Editing a minibinder against a putative adenylate kinase

The target is a putative adenylate kinase from the TACK group, possibly one domain of it, and the starting design is a 68-residue minibinder.

Target: MGNINISGLIVVIGTPGSGKTRVAKLIAESLGCRYLNVGELSLEKGYVLGRDEERGSYIIDEERVREELSRIEDTIVVETISPYAIPQDKVSLVIVVRCRPSILLERLRERGYSKSKIRENLEYEAIDGPLFDAMQIADVDKIVEIDGCEGNDEEIYDALRGIKKGVGRFNWSQDFLSILEEI

Starting design: MPSSIIKFYVRVVPEPVKTEEDKEKAKKKIEEELKKEGLSDKNYEAQKQLFERMLDFELELYKKGFYN

Computed backbone of the complex, before any changes:
């Protein structure tokens, strides 16, 4: 089997609860390379500018993270919510992990998110936020969208083999409408 | 902090989309702003289609009374 030309950062982006962590770890395991989570790295290294008390989240020092990632010469898998922490010139592949809002709703409830935090994340998913963020750090020919909630792992392996299905594969408008009263 | 897509959208389309005319005006503003980004043809088309779906969705929400 031909080796896919993967050298540099493999970036995994997705809404919280989309399955992006499982996908990122599977990729790292499959390639035998390191896995990094930007949020975890930021907390471990103190790359934090403050807290968003309303959302209960940290404000990451994206410049410090970008500088650290820029020094890495190896191929690694980087999971992130924040596209601006990624050194764009090092990106080889972006995996965008999508998840149907009605499934994402249940996963976010299980995480104990507030109603407002849930609504924010579902809206982000429904308006293709993860795809838009990926397009801020890579050309679309480096971007692959996969279904992290209802898809199978073969989509992930296809992406690593360079099999590309284009972007804009997911339209969640009707699914989001179906759950709108619940959020 | 609002997501980057929301930041772009609110800056470029500050007024609600309530009619097809509003949608067409918003679409033109978005296209003009995207042209300033220096995007490849493929990236431009992908982002244009993304925002077109977002505009259709906002208008649908308004028409159904979910968005006020």
């Amino acid at each position: 089997m031909g080796n896919i030309n993967i050298s540099g950062l493999i970036v995994v982006i997705g809404t919280p609860g989309s399955g992006k962590t499982r996908v990122a770890k599977l990729i790292a395991e499959s390639l035998g390379c390191r896995y990094l989570n930007v949020g975890e790295l930021s907390l471990e290294k103190g790359y934090v500018l403050g807290r968003d008390e309303e959302r209960g989240s940290y404000i990451i020092d994206e410049e410090r993270v970008r500088e650290e990632l820029s020094r890495i010469e190896d191929t690694i898998v980087v999971e992130t919510i924040s596209p601006y922490a990624i050194p764009q010139d090092k990106v080889s592949l972006v995996i965008v992990v999508r998840c149907r809002p009605s499934i994402l709703l249940e996963r976010l409830r299980e995480r104990g998110y507030s109603k407002s935090k849930i609504r924010e994340n579902l809206e982000y998913e429904a308006i293709d936020g993860p795809l838009f963020d990926a397009m801020q750090i890579a050309d679309v020919d480096k971007i692959v969208e996969i279904d992290g909630c209802e898809g199978n792992d073969e989509e992930i392996y296809d992406a690593l083999r360079g099999i590309k299905k284009g972007v804009g594969r997911f339209n969640w408008s009707q699914d989001f409408l179906s759950i709108l009263e619940e959020i | 902090m609002p997501s980057s897509i929301i930041k772009f959208y609110v800056r470029v389309v500050p007024e609600p989309v309530k009619t097809e005319e509003d949608k067409e005006k918003a679409k033109k503003k978005i296209e003009e702003e995207l042209k300033k980004e220096g995007l490849s043809d493929k990236n431009y088309e992908a982002q244009k289609q993304l925002f077109e779906r977002m505009l259709d969705f906002e208008l649908e929400l308004y028409k159904k009374g979910f968005y006020n």

All structures and binding effects here are computed, and none is an experimental measurement.

The binder rests mainly on its first and third helices. Its Ile5, Leu50, Phe51 and Met54 cover a hydrophobic patch around target Ile127 and Phe132, while its Phe57, Leu61 and Phe66 meet a second around target Leu177. Binder Arg53 forms a salt bridge with target Asp128, and binder Asn43 hydrogen-bonds to target Asp139. Each mutant is compared with the baseline, the best design so far.

1. Binder Ser3, in the opening loop, rests against target Tyr124. What does Ser3Met do? Result: predicted affinity is about the same. Methionine finds no steady partner, suggesting that the serine contact matters little.

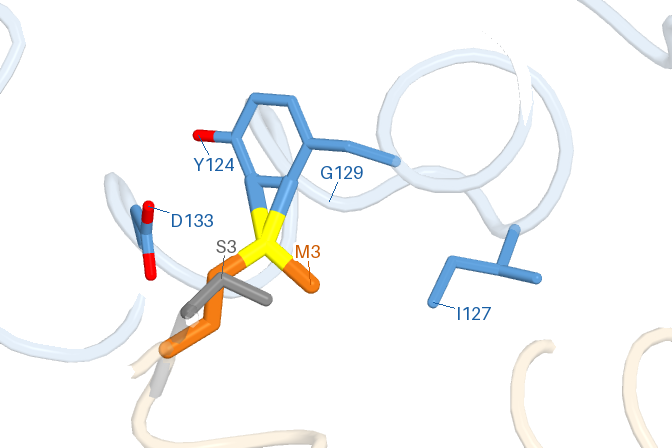
Ser3Met near target Tyr124 and Ile127, with the old side chain gray, the new one orange and target residues blue. In every panel, a dashed line is a polar contact in that particular model; the text goes by what most predictions agree on, which may be fewer bonds.

2. Binder Ser4, in the first helix, touches target Tyr84 and hydrogen-bonds to target Asp133. How does Ser4Val fare? Result: predicted affinity holds level. Valine lies against target Tyr84 and Gln136, perhaps making up in packing for the lost bond.

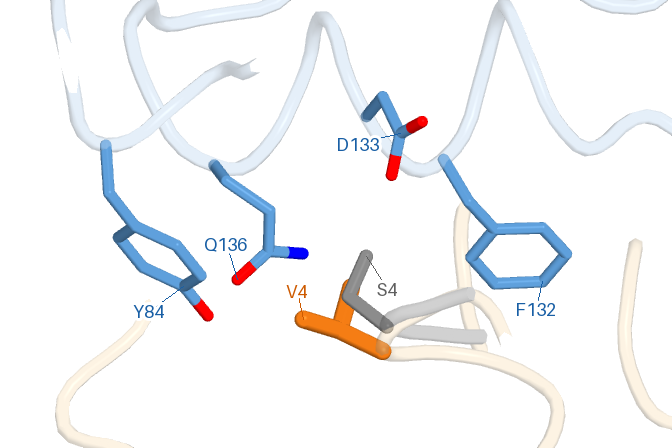
Ser4Val with target Tyr84, Phe132, Asp133 and Gln136.

3. Binder Phe8 grazes target Phe132, and binder Ala46 grazes target Met135, Val140 and Val167. What about Ser4Val + Phe8Tyr + Ala46Val? Result: again, predicted affinity hardly moves. Val4 meets target Tyr84 and Phe132, and Val46 fills out the alanine's contacts, but Tyr8 has no steady partner. The added packing brings no evident net benefit.

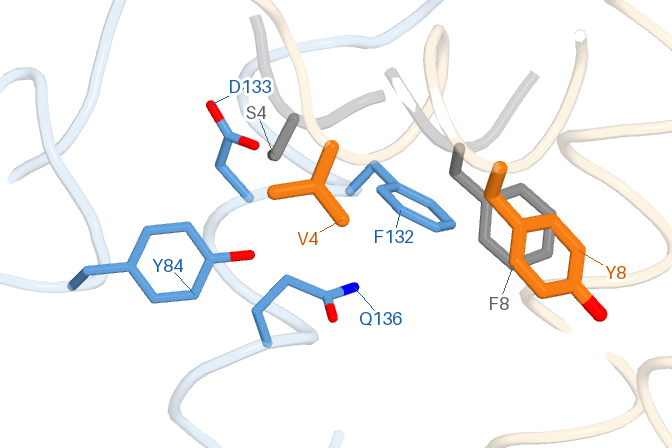
Ser4Val and Phe8Tyr with target Tyr84, Phe132 and Gln136.

4. Binder Phe66, in the closing loop, lies on target Leu177 and Leu180, while Phe8 skims target Phe132. What follows from Phe8Tyr + Phe66Tyr? Result: predicted affinity is higher, and this becomes the baseline. Tyr8 settles on target Phe132. Tyr66 touches target Arg119, Phe176 and Leu180 and hydrogen-bonds to target Arg119 and Glu123. Tyrosine plausibly suits this border between oily and charged surface, though neither edit is tested alone.

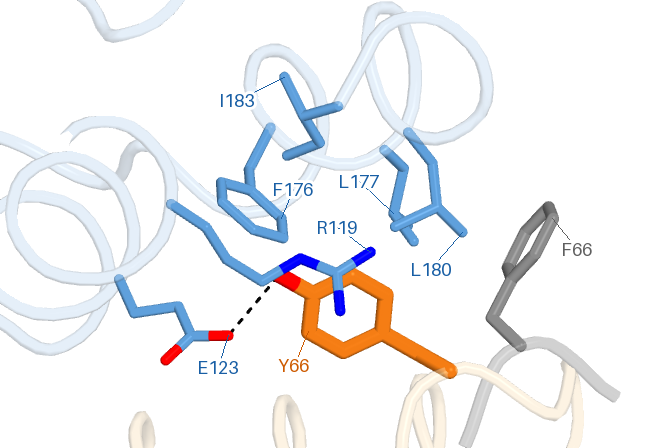
Phe66Tyr with target Arg119, Glu123, Phe176 and Leu180.

5. Binder Ile5 sits on target Ile127, Gly129 and Phe132, whereas binder Tyr67 has no steady contact. How does Ile5Leu + Tyr67Met compare? Result: the pair is predicted to diminish binding. Leu5 keeps target Ile127 and Phe132 but not Gly129, and Met67 finds no partner. Isoleucine's shape may fit better, but either edit could be responsible.

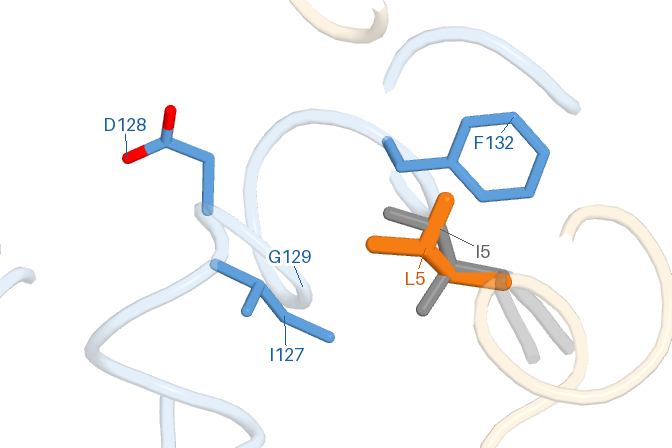
Ile5Leu with target Ile127, Gly129 and Phe132.

6. Binder Gln47, in the third helix, leans on target Met135. What does Gln47Lys change? Result: it is predicted to boost binding and joins the baseline. Lysine leans on the same methionine, so the contacts do not explain the gain. A positive charge may suit this aspartate-rich stretch of the target.

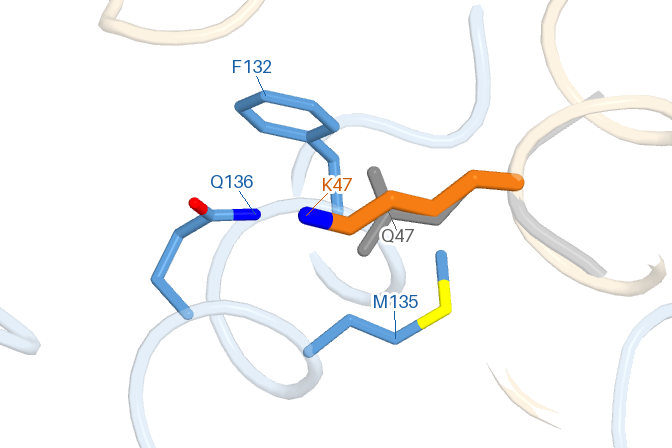
Gln47Lys with target Phe132, Met135 and Gln136.

7. Binder Ile5 still covers target Ile127, Gly129 and Phe132. What happens with Ile5Met? Result: predicted affinity is far lower. Methionine reaches only target Ile127 and Phe132. This single edit suggests that hydrophobicity is not enough here, and that isoleucine's compact, branched shape matters.

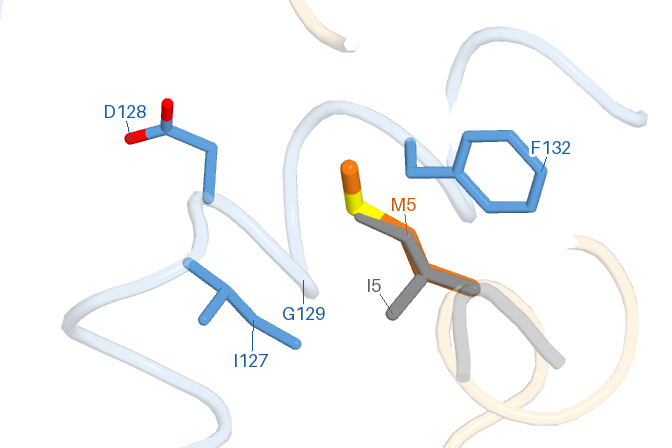
Ile5Met with target Ile127, Gly129 and Phe132.

8. Binder Pro2 has no steady contact with the target. What is the effect of Pro2Trp? Result: predicted affinity is lower. Tryptophan finds no partner either, and distant binder Tyr66 stops packing against target Arg119. The contacts offer no clear cause.

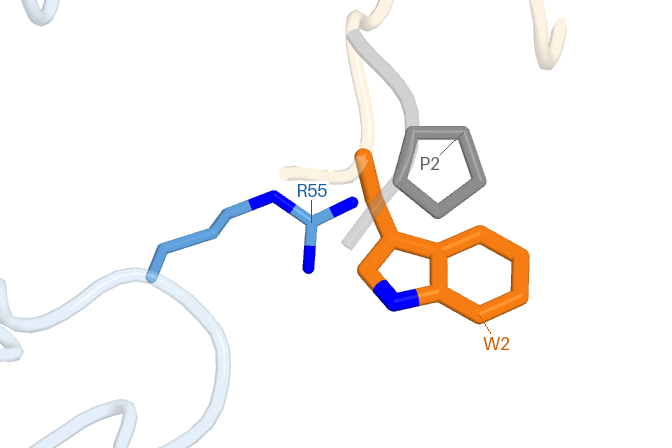
Pro2Trp near target Arg55.

9. Binder Ser4 contacts target Tyr84 and Asp133, and Ala46 brushes target Met135, Val140 and Val167. How does Ser4Val + Ala46Val do on this baseline? Result: predicted affinity is essentially unchanged. Val46 packs against all three neighbors, while Val4 shifts to target Glu123 and Ile127. Neither position seems to demand its original residue.

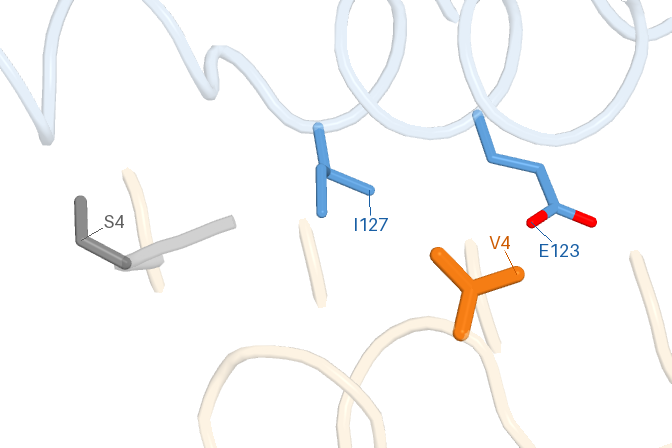
Ser4Val with target Glu123 and Ile127, the old binder overlaid on the new pose.

10. Binder Leu50 lies on target Asp128, Leu131 and Phe132. Binder Glu60 hydrogen-bonds to target Gln174 and touches Leu177, and binder Leu61 meets target Phe176 and Leu180. What comes of Leu50Asn + Glu60Asp + Leu61Phe? Result: predicted affinity is far lower. The binder cannot be placed reliably, so its new contacts are unknown. Polar asparagine in a hydrophobic patch is one suspect among the three edits.

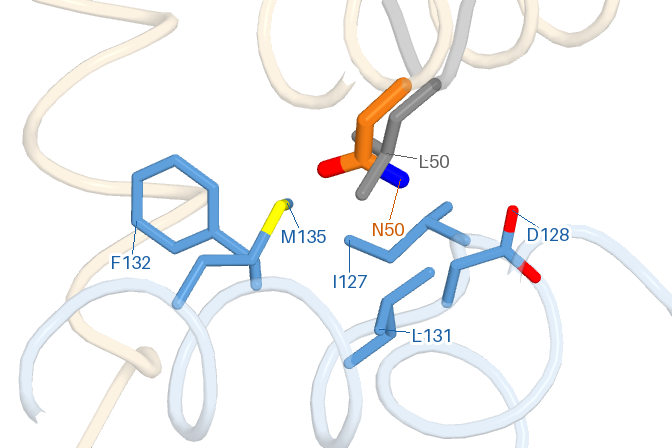
Leu50Asn with target Asp128, Leu131 and Phe132.

11. The backbone of binder Met1 hydrogen-bonds to target Arg55. What does Met1Asp do? Result: it is predicted to diminish binding. Aspartate forms a salt bridge with target Arg55, but binder Leu61 trades target Phe176 and Leu180 for Leu177. An exposed charge pair may not repay a shifted pose.

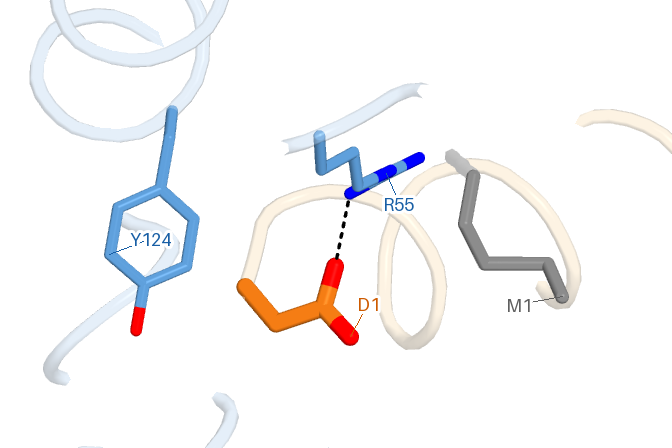
Met1Asp with target Arg55 and Tyr124, the old binder overlaid on the new pose.

12. Binder Lys64 only just reaches target Leu177. How does Lys64Met fare? Result: predicted affinity stays about level. Methionine lies against target Leu177 and Leu180, but extra packing at this edge apparently adds little.

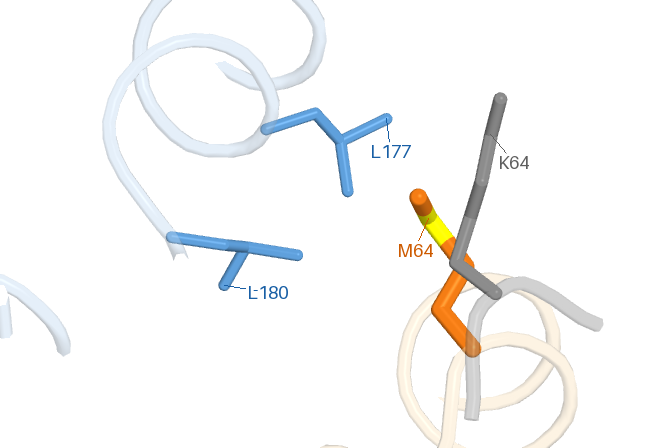
Lys64Met with target Leu177 and Leu180.

13. Binder Met1 bonds through its backbone to target Arg55, Tyr8 rests on target Phe132, and Leu61 on target Phe176 and Leu180. What about Met1Trp + Tyr8Met + Leu61Phe? Result: predicted affinity is much lower. Trp1 merely grazes the target, Met8 loses target Phe132, and Phe61 exchanges target Phe176 for Leu177. Both patches are disturbed, and no single edit can be blamed.

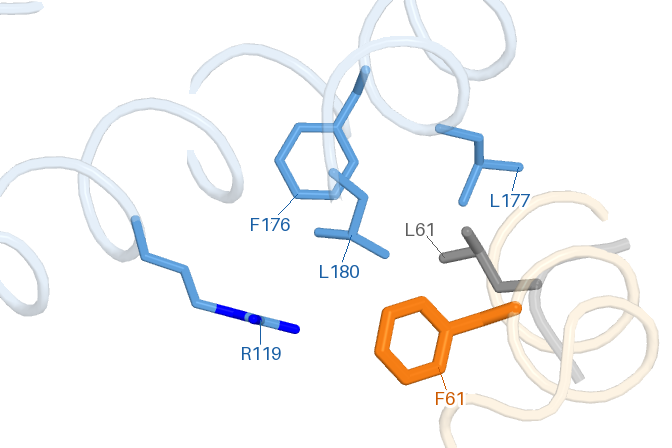
Leu61Phe with target Phe176, Leu177 and Leu180.

14. Binder Leu50 covers target Asp128, Leu131 and Phe132, beside the salt bridge from binder Arg53 to target Asp128. How does Leu50Ala + Arg53Asn compare? Result: it is predicted to diminish binding sharply. Alanine scarcely reaches target Phe132 and Met135, and asparagine offers target Asp128 only a hydrogen bond. Binder Ile5 and Tyr8 also lose contacts, so the central patch probably loosens.

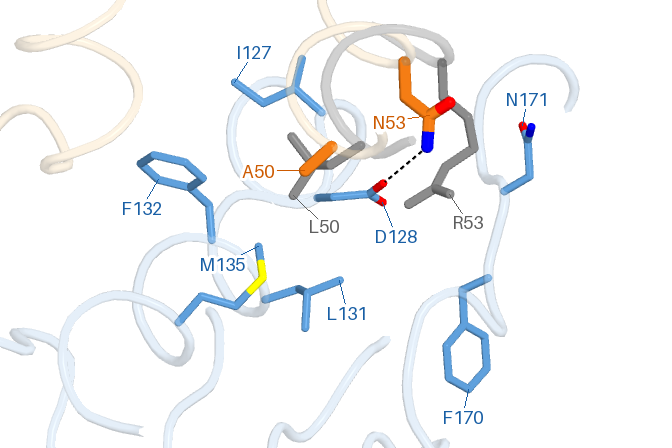
Leu50Ala and Arg53Asn with target Asp128, Leu131, Phe132 and Met135.

15. Binder Ser4 meets target Tyr84 and Asp133, Glu58 has no steady partner, and Glu60 meets target Gln174 and Leu177. What follows from Ser4Val + Glu58Tyr + Glu60Gln? Result: predicted affinity is higher, and all three enter the baseline. Val4 touches target Tyr84 and Phe132, and Gln60 keeps the glutamate's contacts. Tyr58 lies on target Ile127 and takes over from binder Tyr66 in hydrogen-bonding to target Glu123. Since Ser4Val was neutral earlier, the new tyrosine or the removal of two negative charges is the likelier cause.

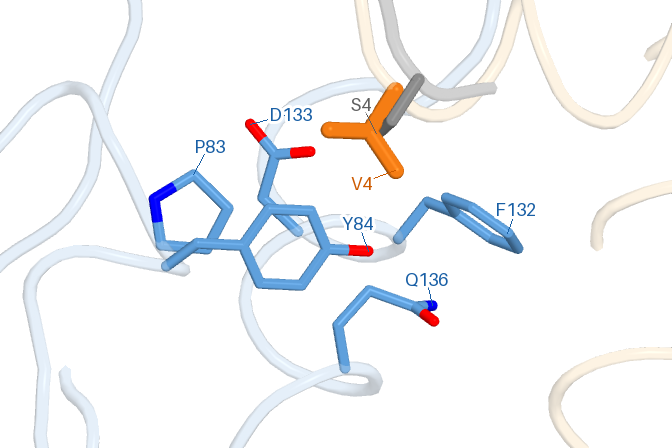
Ser4Val with target Tyr84, Phe132 and Asp133.

16. Binder Asn43 hydrogen-bonds to target Asp139 and the Val140 backbone, Lys47 leans on target Met135, and Tyr66 on target Phe176 and Leu180. What does Asn43Arg + Lys47Leu + Tyr66Leu do? Result: predicted affinity is far lower. Arg43 bonds only to the backbone of target Met135, Leu47 touches target Phe132 and Met135, and Leu66 keeps only target Leu180. The lost bonds, the lost ring or the moved charge could each contribute.

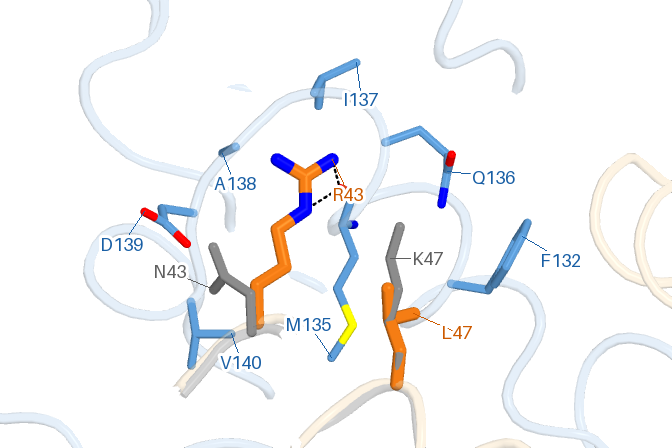
Asn43Arg and Lys47Leu with target Phe132, Met135, Asp139 and Val140.

17. Binder Ile5 rests on target Ile127 and Phe132, Tyr58 on target Ile127 with a bond to Glu123, and Tyr66 on target Phe176 and Leu180. How does Ile5His + Tyr58Phe + Tyr66Leu fare? Result: the combination is predicted to diminish binding greatly. His5 keeps both neighbors, adds target Gly129 and bonds to the target Ile127 backbone, but Phe58 has no steady contact and Leu66 again loses target Phe176. A polar ring may suit position 5 poorly, and Tyr58 may need its hydroxyl, though the effects cannot be separated.

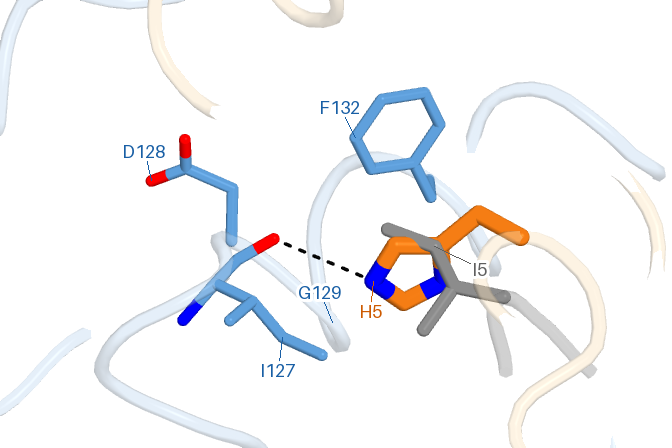
Ile5His with target Ile127, Gly129 and Phe132.

The best design is mutant 15, carrying Ser4Val + Phe8Tyr + Gln47Lys + Glu58Tyr + Glu60Gln + Phe66Tyr. Its interface is modelled with confidence, and its predicted affinity is far higher than the starting design's.

Final design: MPSVIIKYYVRVVPEPVKTEEDKEKAKKKIEEELKKEGLSDKNYEAKKQLFERMLDFYLQLYKKGYYN

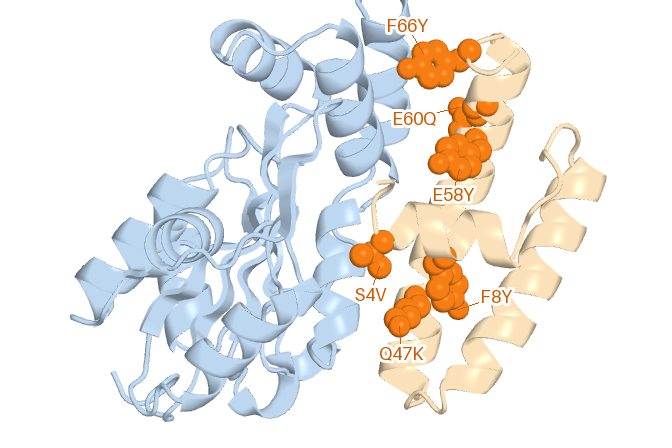
The final complex, with the target pale blue, the binder pale orange and side chains that differ from the start as orange spheres.

The predictions favor a binder that covers both hydrophobic patches. Around target Ile127 and Phe132, that means isoleucine at binder position 5, leucine at 50 and tyrosine at 8, alongside the unedited Phe51 and Met54. Around target Phe176 and Leu180, it means binder Phe57, Leu61 and Tyr66. At the polar borders, they favor binder Tyr58 reaching target Glu123, Arg53 paired with target Asp128, Asn43 bonded to target Asp139, and lysine at 47. Apart from Ile5 and Lys47, these preferences rest on combined edits or modelled contacts alone.

Extra hydrophobic bulk at binder positions 3, 4, 46 and 64 brings no predicted gain by itself. The predictions argue against replacing Ile5, placing aspartate at 1 or tryptophan at 2 and, less certainly, using a small or polar residue at 50, phenylalanine at 61 or leucine at 66.